Q: The target is a bacterial FecR C-terminal domain-containing protein: MEYISWKDGYMQLNKATLTDVLKKIGRYYNIEFNYDAALNLQDQTCSGKLFLSDNLNDVLESFSKMTFLEYITMNDGVIYIDRPGKL

The starting binder is an antibody Fv: VH: EVQLVESGGGVVQPGGSLRLSCAASGFTISSYAMHWVRQAPGKGLEWVSVIRGGRGYTYYADSVKGRFSISRDDSKNSLYLQMNSLRTEDTALYYCAKGMPDFRYKPTTQINAMDVWGQGTTVTVSS VL: QSVLTQPPSASGTPGQRVTISCSGSSSRIARLLVNWYQQLPGTAPKLLIYSNNKRPSGVPDRFSGSKSGTSASLAISGLQSEDEADYYCAAEISNKRAVFGGGTKLTVL

Here is the predicted structure of the unmutated complex.
Amino acid sequence: MEYISWKDGYMQLNKATLTDVLKKIGRYYNIEFNYDAALNLQDQTCSGKLFLSDNLNDVLESFSKMTFLEYITMNDGVIYIDRPGKL
Amino acid sequence: EVQLVESGGGVVQPGGSLRLSCAASGFTISSYAMHWVRQAPGKGLEWVSVIRGGRGYTYYADSVKGRFSISRDDSKNSLYLQMNSLRTEDTALYYCAKGMPDFRYKPTTQINAMDVWGQGTTVTVSS
Amino acid sequence: QSVLTQPPSASGTPGQRVTISCSGSSSRIARLLVNWYQQLPGTAPKLLIYSNNKRPSGVPDRFSGSKSGTSASLAISGLQSEDEADYYCAAEISNKRAVFGGGTKLTVL
């Protein structure tokens, strides 16, 4: 069961789909994620604790390490996601 | 006034070590990505390392990975670069630089855009 | 091999418009945010342009940046003798690392 506890400052993930995780991060930080549909992120899952700190970069780094995806800023409010070595 | 002042440069032999310091004033160092950038005599700029704001994830150029260590002391508002196993090609002027703000509630900004630089500290590695 | 390639030199006369290119070896630069730095002789670098085309406070509007396809450009209009400097493009090659171009020495004739 996926949930966010603001008091605890983290999101507990249990086989959460990557698209759902990205949507929740995006809503929390008011950012948009862009990626090629061919990555099939909706078919991939992750588990663990994702701490939602005051620093967005800490969160993106934790997500990147958890999922082995890379990210780069495209413009204000947009993060592009791809496989390692593609950015 | 936002300032960065580097120190700790000097002359060392190959295989030696130095620790560079960068004292920051006018801003809270842990709220920004902080960089070391070097410039060998007569050469261009070479990015060396970054420590990110917040938890302080660190990253290094391949040329220094495993030999250099970047760190931050938030209580002293200071950035450090520990340089070990120095080589002659590490001879350079080393700049400390501040990235742009890294805010929770703003769209992601270009944190690797370095808007404040120090004047540098010289490291010479020679026998 | 550098990810970002710049011409080693450029020149112009006062009042002219000069452009300096920064190109990637692949489509990677199309996704990157490109920054530009000016380094006057004997001084630390100064940020001129960030996020492809944005100017920090205090940078004159005669400096402009643009990006098209696999190439970024810095344009300097109304060239002045004090613009004689080295110019570097830079990019973030994942939110982990920065990289600089090789630099362009601009001479004002």

How does it sit?

A: It has no reliably predicted placement. Every structure and effect here is computed, not measured. Numbering runs sequentially along each chain, and binder residues are marked VH or VL.

Q: The first mutant has F to Y at VH 103, T to P at VH 108 and K to T at VL 96, with no established contacts beforehand. Is predicted binding a gain, a loss or neutral?

A: A gain, making it the incumbent, the best design so far. VH P108 grazes target L56, VL T96 grazes target E61, and VH Y103 finds no lasting partner. Proline may stiffen CDR-H3 helpfully, but no mutation is isolated.

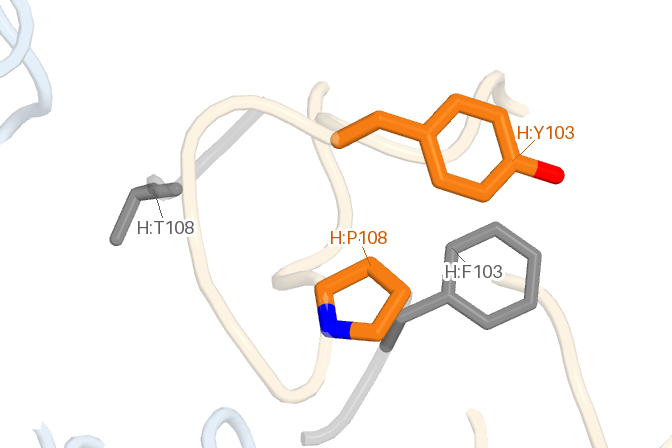
VH T108P and F103Y in overlay, with old side chains gray, new ones orange and target residues, where drawn, blue. Dashes in these pictures mark polar contacts in a single prediction; the text counts only contacts that most of the models share.

Q: Take D to N at VH 102, K to D at VH 106 and E to A at VL 92. The old residues brush target T73, Y29 and I72, respectively. Does this reduce binding?

A: No, predicted binding increases, and all three are kept. Their own contacts are faint or absent, but VH R104 gains a salt bridge to target D54 and VH Y105 meets target Y29. The altered charges may reposition the loop.

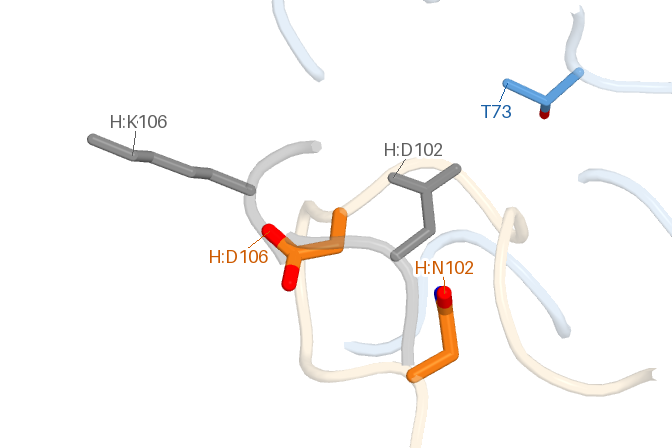
VH K106D and D102N with target T73.

Q: Consider M to I at VH 100, Y to S at VH 103 and I to V at VL 93. Only VL I93 touches the target, lightly, at I72 and L87. Is this a poorer binder?

A: Yes, it is predicted to be poorer, so the incumbent stays. VL V93 keeps those light contacts and VL R31 gains target Y80, but VH Y105 leaves target Y29. The cause is unclear.

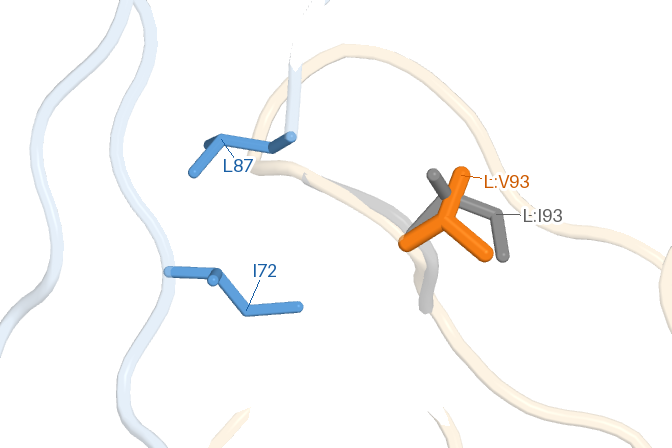
VL I93V with target I72 and L87.

Q: Take R to K at VH 55, I to L at VH 111 and R to I at VL 97. VH R55 lies against target F51 and hydrogen-bonds to S62; the others skim target N57 and G85. Does the mutant retain less affinity?

A: Yes, far less is predicted, and it is dropped. No dependable placement remains. Lysine lacks arginine's broad, flat hydrogen-bonding group, which may matter here.

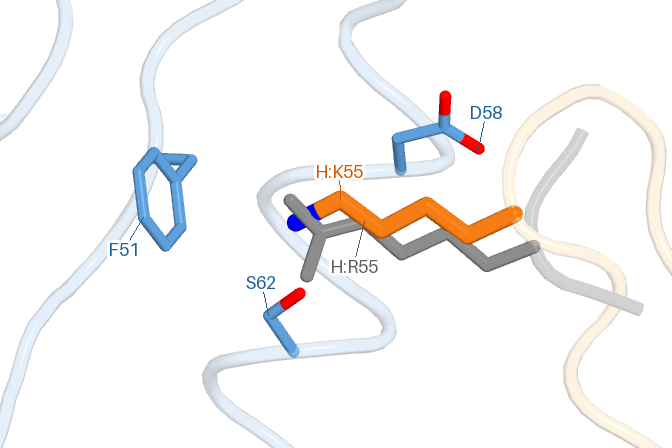
VH R55K with target F51, D58 and S62.

Q: Consider Y to K at VH 57, R to D at VL 31 and N to I at VL 95. VH Y57 contacts target E61, S62 and K65; VL R31 contacts target M74 and N75; VL N95 hydrogen-bonds to target E61, S64 and Y71. Does this strengthen binding?

A: No, modelled binding gets much weaker, the placement becomes uncertain, and the incumbent stands. Losing an aromatic ring, reversing a charge or removing a hydrogen-bonding amide could each be responsible.

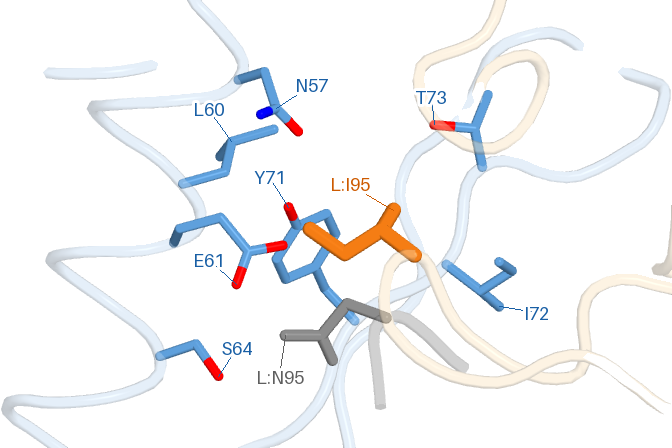
VL N95I in overlay, with target E61, S64 and Y71.

Q: Take R to S at VH 104, D to N at VH 106 and T to S at VL 96. In order, the old residues salt-bridge target D54, brush L56 and hydrogen-bond to E70. What happens to binding?

A: It is expected to fall sharply, so none is kept. The Fv has no settled position. Serine lacks arginine's reach and charge, a plausible cause among the three.

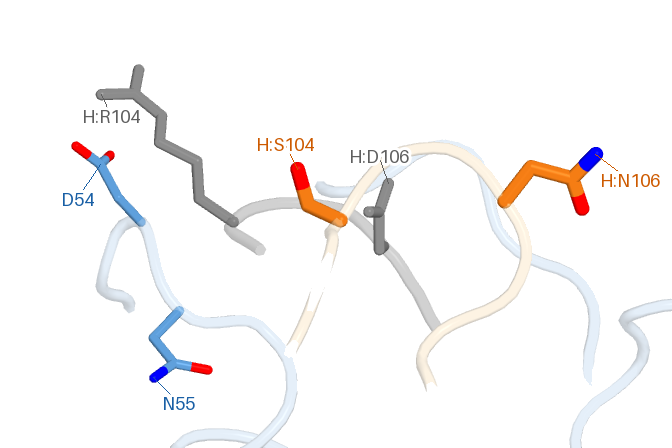
VH R104S and D106N in overlay, with target D54 and N55.

Q: Consider Y to S at VH 103 and A to I at VH 113, where neither old residue has a consistent target contact. Gain, loss or neutral?

A: A predicted gain, and the new incumbent. Neither replacement engages the target steadily, and VH Y105 loses target Y29, so contacts don't explain it. Both the serine and that lost contact also appeared in a poorer mutant, so context seems to matter.

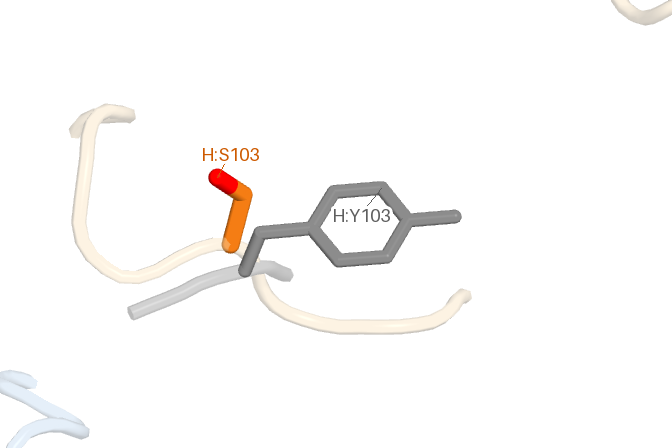
VH Y103S, with no target residue close enough to draw.

Q: Take I to V at VH 29, T to P at VH 109 and T back to K at VL 96. VH I29 has no stable contact, VH T109 grazes target N57, and VL T96 hydrogen-bonds to target E70. Does this reduce binding?

A: No, computed binding increases, and all three carry forward. VL K96 rests against target E70 without the hydrogen bond. VH R55 gains target D58 and VH N102 gains target N57, while some other contacts lapse. Another proline may help shape CDR-H3, and lysine may suit the acidic neighbor.

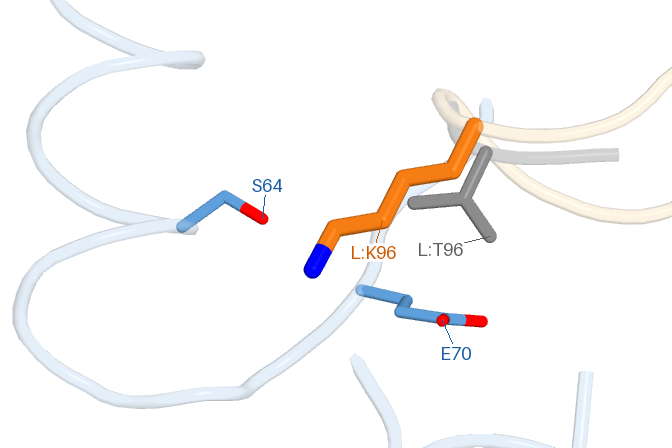
VL T96K with target S64 and E70.

Q: Consider I to L at VH 111, I to V at VL 93 and A to L at VL 98. Only VL I93 contacts the target, faintly, at I72 and L87. Is this a poorer binder?

A: No, it is predicted to be about equivalent, and the incumbent remains. Contacts at these positions are unchanged, as might be expected of hydrophobic swaps away from the interface's core.

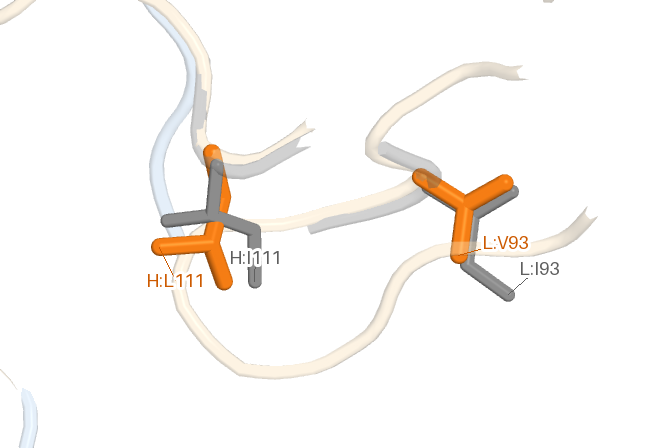
VL I93V and VH I111L, with no target residue close enough to draw.

Q: Take R to Y at VH 52, P to V at VH 107 and N to I at VL 95. VH R52 salt-bridges target E61 and hydrogen-bonds to N57; VH P107 nestles against target I31, T73, G77 and I79; VL N95 bonds to target E61, S64 and Y71. Is less affinity retained?

A: Yes, much less in the prediction, so it is set aside. The Fv shifts. VH Y52 keeps only target N57, VH V107 moves to target L56, and VL I95 keeps only target Y71. Stripping partners from target E61 probably contributes.

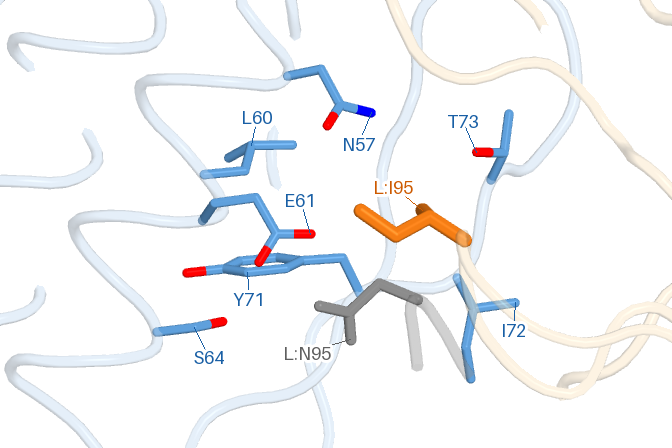
VL N95I with target E61, S64 and Y71.

Q: Consider S to K at VH 103, P to I at VH 108 and N to D at VL 95. VH S103 pairs backbones with target L56; VH P108 contacts target L56, N57, L60, Y71 and T73; VL N95 has the same bonds as before. Does this strengthen binding?

A: No, predicted binding is far weaker, and the incumbent holds. The docking becomes unreliable. Aspartate may repel target E61 and, like isoleucine, lacks the amide's hydrogen-bond donor. Losing proline could also loosen the loop.

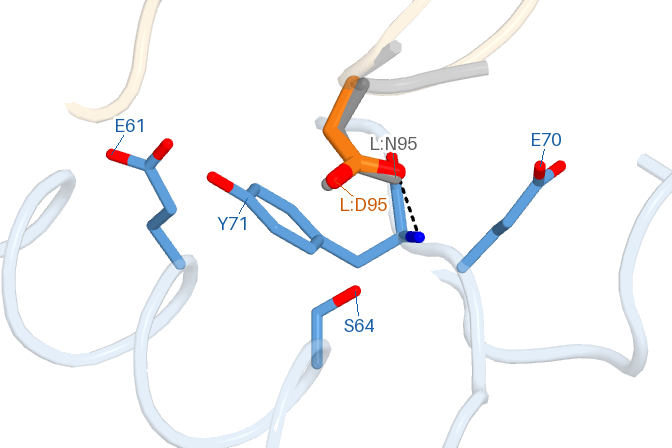
VL N95D with target E61, S64, E70 and Y71.

Q: Take Y to F at VH 59, N to G at VH 102 and S to T at VL 94. The old residues hydrogen-bond to target E61, D58 and E70, respectively. What happens to binding?

A: It is predicted to drop steeply, and the mutant is discarded. No clear placement survives. Phenylalanine and glycine remove hydrogen-bonding groups, while threonine's extra methyl might crowd its site.

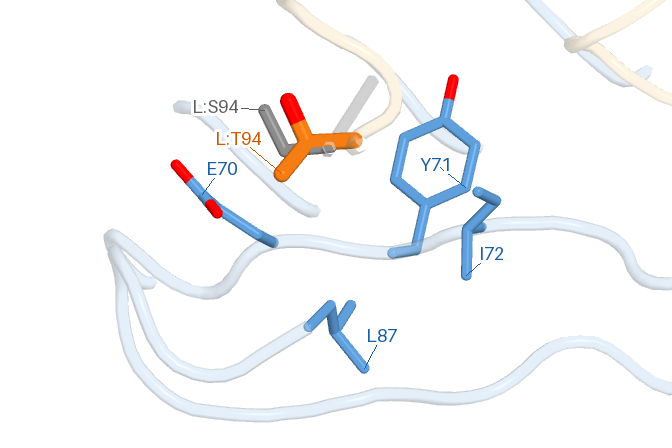
VL S94T with target E70, Y71, I72 and L87.

Q: Consider Y to F at VH 59, S to A at VH 103 and L to V at VL 33. In order, the old residues hydrogen-bond to target E61, pair backbones with L56 and lean on N75. Gain, loss or neutral?

A: A large predicted loss, leaving the incumbent in place. VH F59 still touches target E61 but without the hydrogen bond, VH A103 only skims target N55 and L56, and VL V33 keeps target N75. Both mutants with VH F59 fare badly, suggesting the hydroxyl matters.

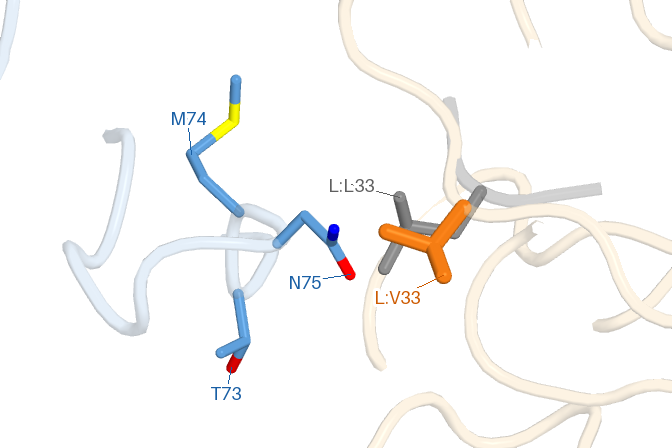
VL L33V with target T73, M74 and N75.

Q: Take I to V at VL 93 and A to L at VL 98. VL I93 brushes target I72 and L87, and VL A98 has no lasting contact. Does this reduce binding?

A: Yes, it reduces modelled binding, so neither is adopted. Local contacts hold, but VH P107 loses target G77 and I79 as other contacts rearrange. With VH L111 this pair was neutral, so that leucine appears to compensate, for reasons the contacts don't reveal.

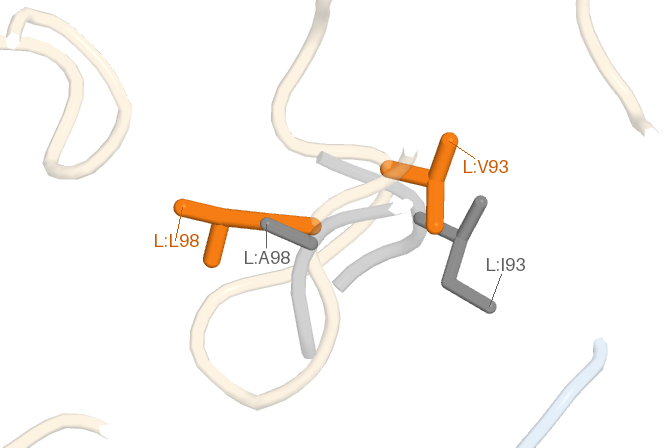
VL I93V and A98L, with no target residue close enough to draw.

Q: Consider Y to R at VH 59, Y to L at VH 105 and P to W at VH 108. VH Y59 hydrogen-bonds to target E61, VH Y105 rests on target Y29, and VH P108 sits among target L56, N57, L60 and Y71. Is this a poorer binder?

A: Yes, far poorer by prediction, and it is not kept. Its position is unresolved. Tryptophan may be too bulky for proline's niche, though two tyrosine contacts are disturbed as well.

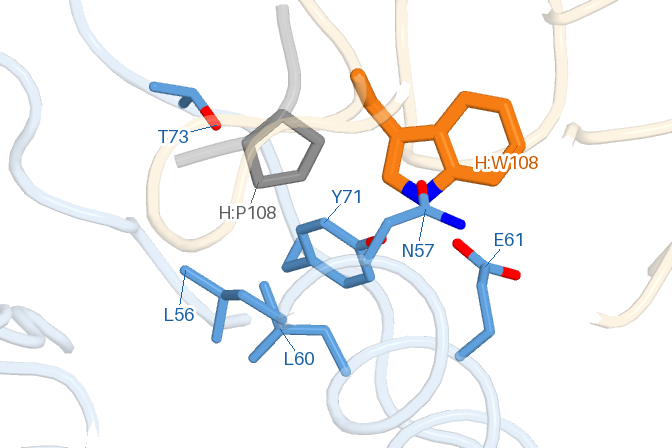
VH P108W in overlay, with target L56, N57, L60 and Y71.

Q: Which design is best overall?

A: The incumbent, predicted to bind far better than the start, with a well-defined interface. It carries VH V29, N102, S103, D106, P108, P109 and I113, plus VL A92: VH: EVQLVESGGGVVQPGGSLRLSCAASGFTVSSYAMHWVRQAPGKGLEWVSVIRGGRGYTYYADSVKGRFSISRDDSKNSLYLQMNSLRTEDTALYYCAKGMPNSRYDPPPQINIMDVWGQGTTVTVSS VL: QSVLTQPPSASGTPGQRVTISCSGSSSRIARLLVNWYQQLPGTAPKLLIYSNNKRPSGVPDRFSGSKSGTSASLAISGLQSEDEADYYCAAAISNKRAVFGGGTKLTVL

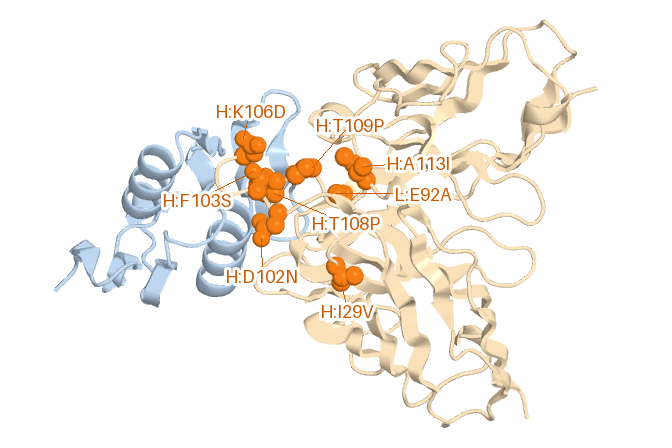
The final complex, target pale blue and binder pale orange, with side chains that differ from the start as orange spheres.

Q: What does this target want from a binder?

A: The predictions favor positive charges and hydrogen-bond donors facing its acidic residues: VH R52, VH Y59 and VL N95 at target E61, VH R55 at target D54, VH N102 at target D58, and VL S94 and K96 at target E70.

They also favor compact, rigid VH P107 and P108 against the largely hydrophobic patch of target I31, L56, L60, Y71 and I79. Around it, the long VH R104 hydrogen-bonds to target Y28 and Y29, aromatic VH Y105 meets target Y29, VH Y57 covers target E61 and K65, and VL R31 lies against target M74 and Y80. Backbone pairing joins VH S103 and R104 to target L56, and VL N95 to target Y71.

The predictions argue against removing donors or adding negative charge near target E61, replacing those prolines with larger residues, or shortening the interface arginines. Since the mutations come in groups, each position's preference remains an inference.